# Antibody replacements against ribosomal protein L29

Target, 50S ribosomal protein L29 from Cytophagales: MAFETKTKLKIEKRISELKTIQSDYFKTKKSERPSEGLDTAREELNRLKTILANSYRGRENSQEDTDFVNSTFA

Starting antibody Fv, numbered sequentially along each chain: VH: QVQLVESGGVVVQPGGSLRLSCAASGFAFKFYFMHWVRQAPGKGLEWVSLINNVGSIIHYSDSVKGRFTISRDNSKNSLYLQMNSLRTEDTALYYCAKNRGTSISSSYLLAWGQGTLVTVSS VL: QSVLTQPPSASGTPGQRVTISCSGSSAKFESYYVNWYQHLPGTAPKLLIYSNNKRPSGVPDRFSGSKSGTSASLAISGLQSEDEADYYCAALLGVRTLVFGGGTKLTVL

The two are predicted to dock like this:
Amino acid sequence: MAFETKTKLKIEKRISELKTIQSDYFKTKKSERPSEGLDTAREELNRLKTILANSYRGRENSQEDTDFVNSTFA
Amino acid sequence: QVQLVESGGVVVQPGGSLRLSCAASGFAFKFYFMHWVRQAPGKGLEWVSLINNVGSIIHYSDSVKGRFTISRDNSKNSLYLQMNSLRTEDTALYYCAKNRGTSISSSYLLAWGQGTLVTVSS
Amino acid sequence: QSVLTQPPSASGTPGQRVTISCSGSSAKFESYYVNWYQHLPGTAPKLLIYSNNKRPSGVPDRFSGSKSGTSASLAISGLQSEDEADYYCAALLGVRTLVFGGGTKLTVL
Repeated sequence: MAFETKTKLKIEKRISELKTIQSDYFKTKKSERPSEGLDTAREELNRLKTILANSYRGRENSQEDTDFVNSTFA
Repeated sequence: QVQLVESGGVVVQPGGSLRLSCAASGFAFKFYFMHWVRQAPGKGLEWVSLINNVGSIIHYSDSVKGRFTISRDNSKNSLYLQMNSLRTEDTALYYCAKNRGTSISSSYLLAWGQGTLVTVSS
Repeated sequence: QSVLTQPPSASGTPGQRVTISCSGSSAKFESYYVNWYQHLPGTAPKLLIYSNNKRPSGVPDRFSGSKSGTSASLAISGLQSEDEADYYCAALLGVRTLVFGGGTKLTVL
């Protein structure tokens, strides 16, 4: 199932925000950085990129990822 | 020394409005999802709302949707909850809580404040 | 009414092992991570277990978590009097909301 255009745009906006989080992290003094690093930001970024790539190429997303998108962005 | 300090809890009448604040310190607030969780007298914990690091993702429990508004100001390291159309069942100790990370699917409430008491009664 | 079901109470004597269950009603529960919170009256809740079985820094290894199928479990070995508290499981159900179980009051006899 294809996502609505407005939903895809919200995902793209979130991807941009996650890239900004990564950039801000490295601009922050090491002593002031989140102690858990970027693990959760990277996980979400990779998940959203995969979801969009599948959608763009006509590949089906898992039901778990479809539910995640519809509950978070739709 | 992560600290979260809630304020603004008072006694209000049904139908009234109230704004809660949570002052954050000891961590880089702008990176984290934040949550409100409440506990009514004699009851368990109930999740109320979340907001992501920049305010672009916001969710509410069904019990408060349409009446409560979560917001944040990263320049002030502050989290807010605007509560409108208050009901007696909204009486609770309200906690703000810091998520461990930036993913909604990994929501772990790593640090909590002491809570602020809201009493809705006539 | 909670979609995560916990027994309302549990008890044990010092030194013994106690388990507290947390059951989800959906097959999707199997794919979600469970965390556990300890709540001592008059204090802020404290994260004990995340990602089903991981302990944050500062949590003793006598606290352990596990998950299988639609059920998760918190185990406390070497029970101590200070473990008397309320314990909540939580999970992200439906991917929009963090949901708490109803809580289990643990009494140390």

All structures and binding outcomes here are computed predictions, not measurements.

## Heavy R100H/light R96K

Problem: Heavy R100 (CDR-H3) grazes target E36, while light R96 (CDR-L3) contacts target S71 and hydrogen-bonds to its backbone. Does this candidate gain or lose predicted affinity?

Solution: Neither, so the starting design remains the parent sequence. Histidine still grazes E36, and lysine makes no steady contact, suggesting that the S71 bond is dispensable here.

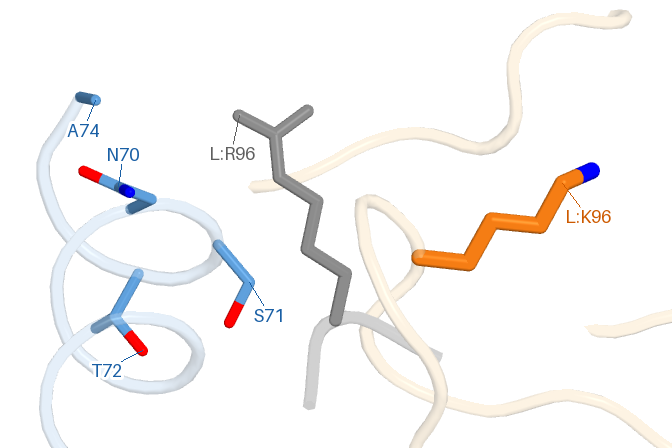
Light R96K near target S71 and T72, with the old side chain gray, the new one orange and target residues blue. The close-ups each come from a single predicted structure, whose polar contacts are dashed; the text follows the consensus of the predictions, so the two can differ.

## Heavy A28P

Problem: Heavy A28 (CDR-H1) only brushes target E32. How does proline change modelled binding?

Solution: It leaves binding about as is and is not kept. Proline rests against target P34, apparently adding little in this setting.

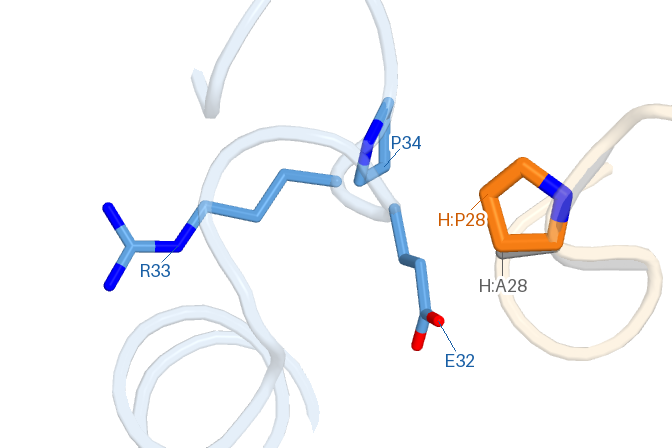
Heavy A28P beside target E32, R33 and P34.

## Light S31T

Problem: Light S31 (CDR-L1) has no steady target contact. Which is predicted to bind more tightly, this candidate or the parent sequence?

Solution: They look equivalent, and serine stays. Threonine makes no lasting contact either, which probably explains the tie despite some shifted contacts elsewhere.

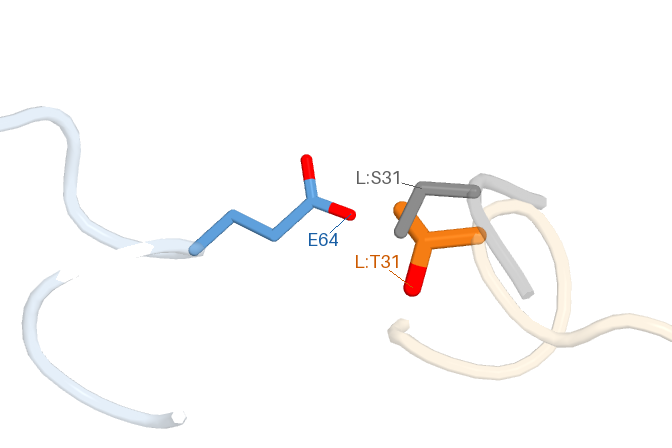
Light S31T with target E64.

## Heavy S103G/light Y32I

Problem: Heavy S103 (CDR-H3) lightly touches target T40 and E44, and light Y32 (CDR-L1) lacks steady contacts. How does this candidate stack up on computed binding?

Solution: Roughly level, so neither replacement is kept. Glycine's backbone hydrogen-bonds to target T40, without evident benefit, while isoleucine stays disengaged.

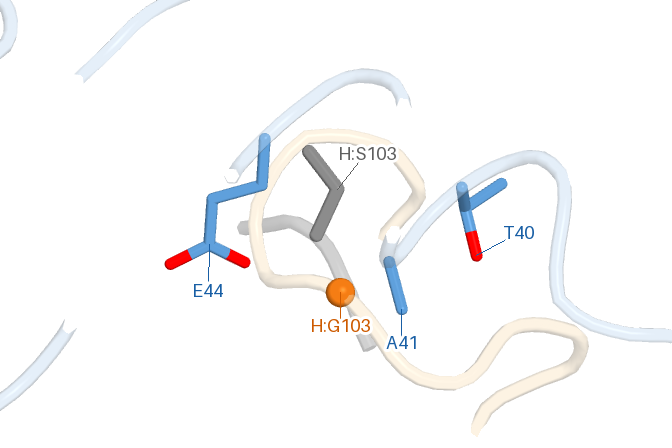
Heavy S103G beside target T40, A41 and E44.

## Heavy N53Q

Problem: Heavy N53 (CDR-H2) hydrogen-bonds to target R14 and lies against I21. Does glutamine weaken predicted binding?

Solution: No, it strengthens it, and this becomes the parent sequence. Both contacts persist, and heavy S106 now meets target T40. The extra methylene may let the amide reach R14 more comfortably.

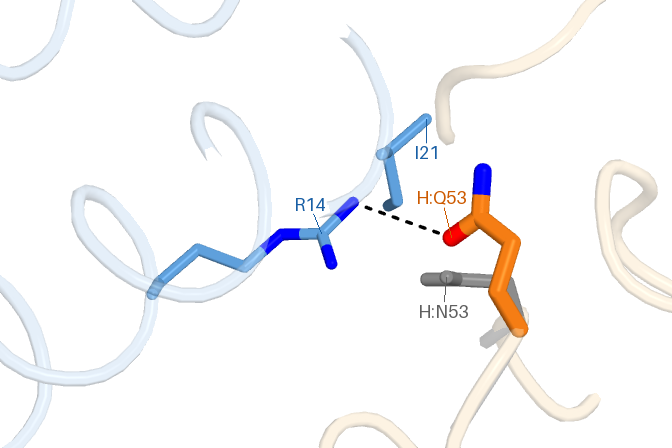
Heavy N53Q with target R14 and I21.

## Heavy S103G/light G94N

Problem: Heavy S103 now contacts target T40 and E44, hydrogen-bonding to the T40 backbone. Light G94 (CDR-L3) has no stable contact. In what direction, if any, does this pair move predicted binding?

Solution: Sharply upward, and both replacements carry forward. New hydrogen bonds run from the backbones of heavy G103, heavy I104 and light N94 to target T40, E44 and S71, respectively. Glycine may let CDR-H3 settle closer, but its earlier pairing was neutral, and neither replacement is tested alone.

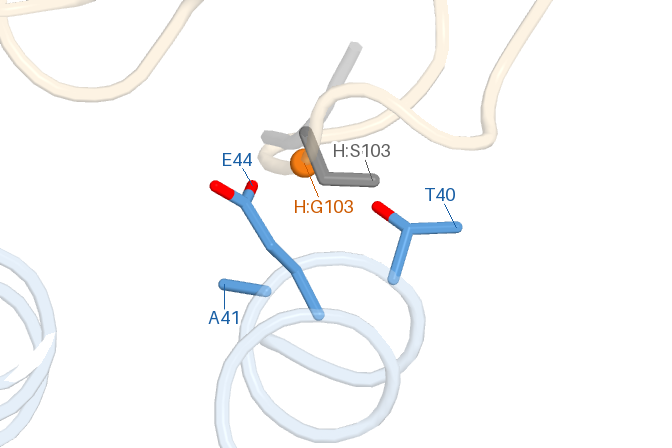
Heavy S103G with target T40, A41 and E44.

## Heavy V54N/I104R

Problem: Heavy V54 (CDR-H2) leans on target E17. Heavy I104 (CDR-H3) sits against target E44 and F68, its backbone bonded to E44. Is predicted affinity gained or lost?

Solution: It falls steeply, and the parent sequence stands. The model cannot place this candidate reliably, so its contacts are unknown. Both replacements trade nonpolar side chains for polar ones, and either could be responsible.

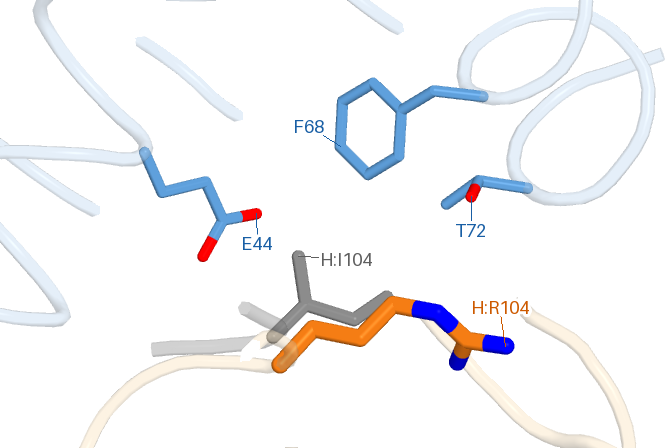
Heavy I104R with target E44, F68 and T72.

## Heavy V54A

Problem: Heavy V54 rests on target E17. What does shrinking it do to modelled binding?

Solution: Very little, so valine stays. Alanine still touches E17. Heavy N52 gains a hydrogen bond to E17 and heavy F33 meets target R14, perhaps offsetting the bonds heavy T102 loses to target T40 and A41.

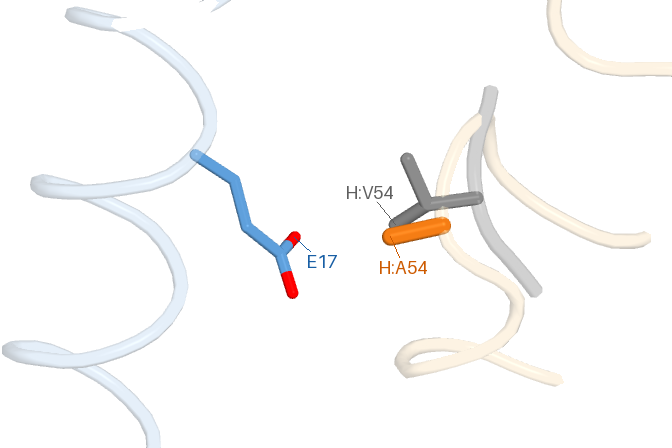
Heavy V54A beside target E17.

## Heavy A28L/S56I

Problem: Heavy A28 skims target E32 and P34, and heavy S56 (CDR-H2) hydrogen-bonds to target E17. Does this candidate or the parent sequence have the tighter predicted binding?

Solution: The parent sequence, by far, and it stays. Leucine contacts E32, and isoleucine lies against target K13, R14 and E17 but cannot replace serine's hydroxyl bond. Heavy Y32 also loses its bond to target E36. Nonpolar bulk among charged residues may be costly, though the blame cannot be divided.

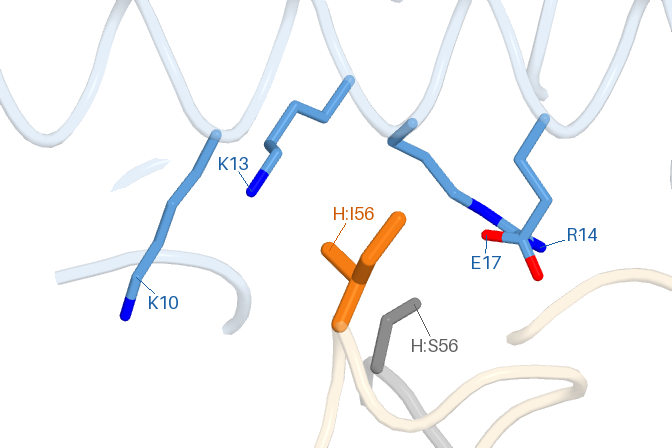
Heavy S56I among target K10, K13, R14 and E17.

## Heavy A28D/G103R

Problem: Heavy A28 sits at the edge of target E32 and P34, while the heavy G103 backbone bonds to target T40. Where does this candidate stand on computed binding?

Solution: Far behind, and it is dropped. No trustworthy pose emerges, so explanations are tentative: aspartate might repel E32, or arginine might crowd the close approach to T40.

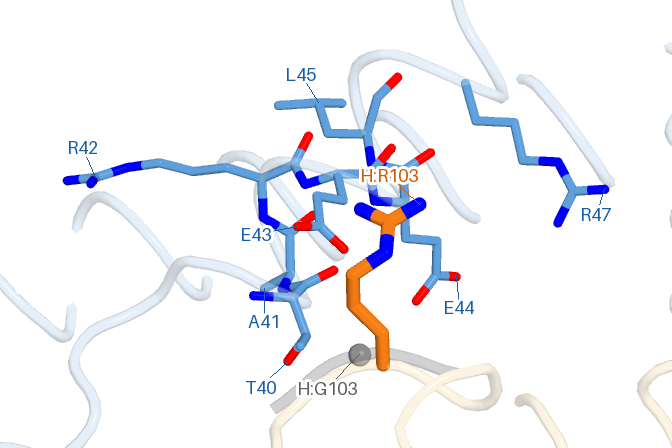
Heavy G103R laid onto the parent sequence's pose, near target T40, A41 and E44.

## Heavy S56Q

Problem: Heavy S56 donates a hydrogen bond to target E17. Does glutamine make a weaker predicted binder?

Solution: No, binding is about unchanged, and serine stays. Glutamine keeps the bond and lies against target K13 and E17. Alongside the isoleucine result, this suggests that polarity matters more than size here.

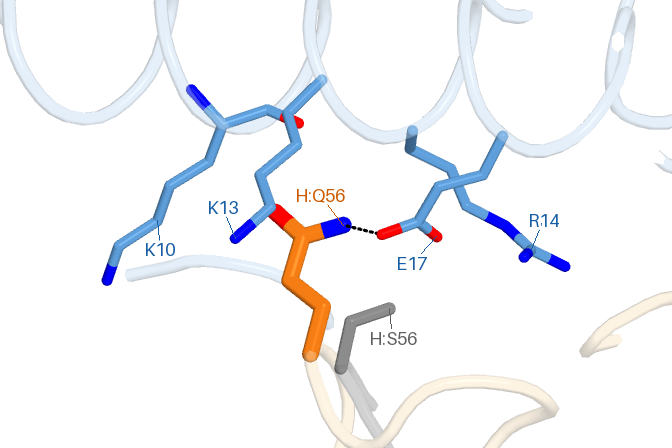
Heavy S56Q among target K10, K13, R14 and E17.

## Heavy A28P in a later background

Problem: Heavy A28 grazes target E32 and P34, and the parent sequence now carries heavy N53Q/S103G/light G94N. Which way, if any, does proline move predicted binding?

Solution: Upward, and it is kept. Proline again rests on P34, but now heavy Y32 contacts target E36 and heavy K98 forms a salt bridge with it. Heavy T102 trades bonds to target T40 and A41 for one to G37. Proline may stiffen CDR-H1 in a way that pays only in this background.

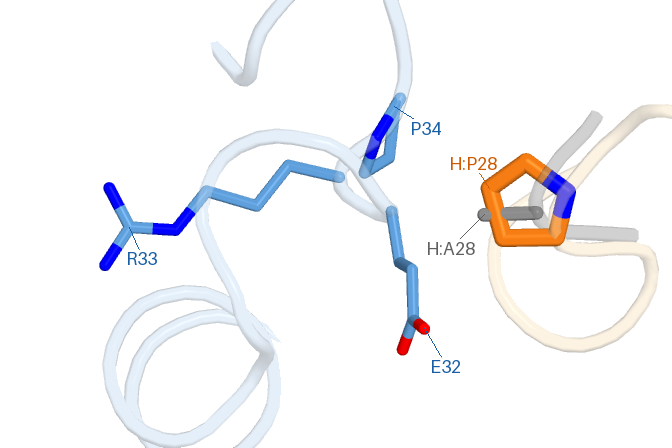
Heavy A28P with target E32, R33 and P34.

## Heavy I104L/L110D

Problem: Heavy I104 contacts target F68 and E44, with a backbone bond to the latter. Heavy L110 (CDR-H3) brushes target E36. Does predicted affinity rise or fall?

Solution: It falls, and both replacements are discarded. Leucine keeps the F68 contact and backbone bond but no longer nestles against E44. Aspartate puts negative charge near E36, and the heavy K98 salt bridge disappears. Repulsion is plausible, though leucine may contribute.

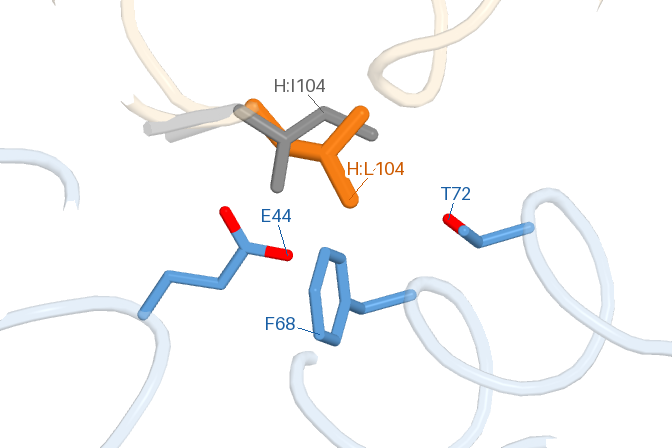
Heavy I104L with target E44, F68 and T72.

## Heavy N52S/V54A

Problem: Heavy N52 (CDR-H2) makes only glancing contact with target R14 and E17, and heavy V54 leans on E17. How does this pair change modelled binding?

Solution: It boosts binding, giving a new parent sequence. Serine and the alanine backbone both hydrogen-bond to E17, heavy F33 meets R14, and heavy K30 forms a salt bridge with target D24. Smaller residues may let the loop close around E17. V54A alone was neutral earlier, pointing to serine or the combination.

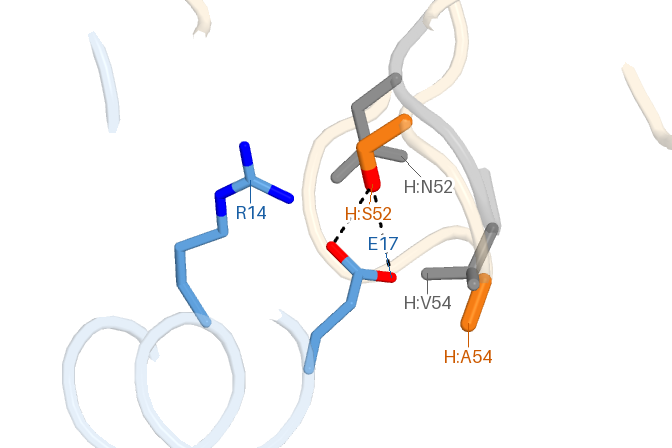
Heavy N52S/V54A beside target R14 and E17.

## Light S31G/V95A

Problem: Light S31 has no lasting contact, and light V95 (CDR-L3) touches target F68. Which binds more tightly in the prediction, this candidate or the parent sequence?

Solution: Neither, so the parent sequence stays. Glycine remains disengaged and alanine still reaches F68, suggesting that a small nonpolar group suffices.

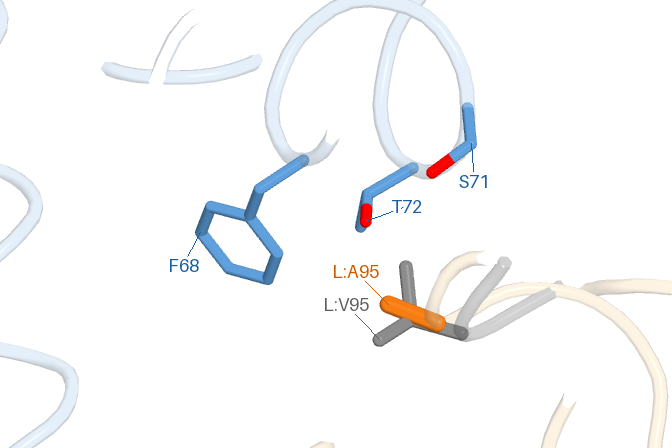
Light V95A near target F68, S71 and T72.

## The resulting design

The best design carries heavy A28P/N52S/N53Q/V54A/S103G/light G94N. It is predicted to bind far better than the start, with a confidently modelled interface.

Its sequence: VH: QVQLVESGGVVVQPGGSLRLSCAASGFPFKFYFMHWVRQAPGKGLEWVSLISQAGSIIHYSDSVKGRFTISRDNSKNSLYLQMNSLRTEDTALYYCAKNRGTGISSSYLLAWGQGTLVTVSS VL: QSVLTQPPSASGTPGQRVTISCSGSSAKFESYYVNWYQHLPGTAPKLLIYSNNKRPSGVPDRFSGSKSGTSASLAISGLQSEDEADYYCAALLNVRTLVFGGGTKLTVL

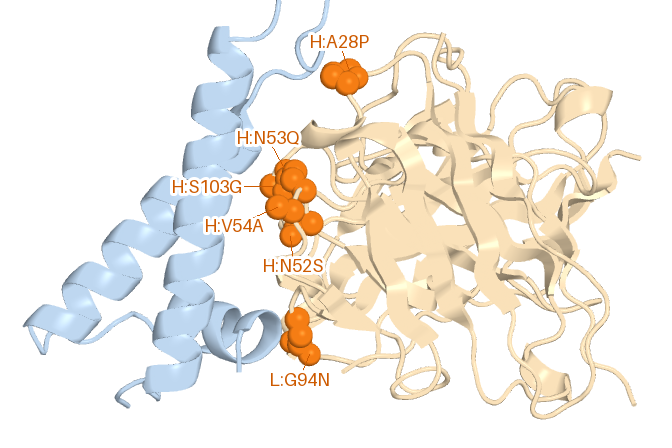
The final complex, with the target pale blue, the binder pale orange and side chains that differ from the start as orange spheres.

## What this target wants

Around target R14 and E17, the predictions favor a compact, hydrogen-bonding CDR-H2: serine at heavy 52, glutamine at 53, alanine at 54 and a polar residue at 56. Heavy I57 supplies nonpolar contact with target T72 and F73.

In CDR-H1, they favor proline at heavy 28 against target P34, once other replacements are present. The untested heavy F31 lays its aromatic ring against target I21, D24, Y25 and P34, while heavy K30 pairs with D24.

At target T40, E44 and F68, they favor heavy G103 and I104, combining backbone hydrogen bonds with nonpolar packing. Light N94 bonds to target S71, and light 95 needs only a small nonpolar side chain. Light 31 and 32 appear to matter little.

The predictions discourage acidic residues near target E32 or E36, arginine at heavy 103 or 104, asparagine at heavy 54, and bulky nonpolar residues at heavy 28 or 56. Each warning comes from paired replacements, so individual blame remains uncertain.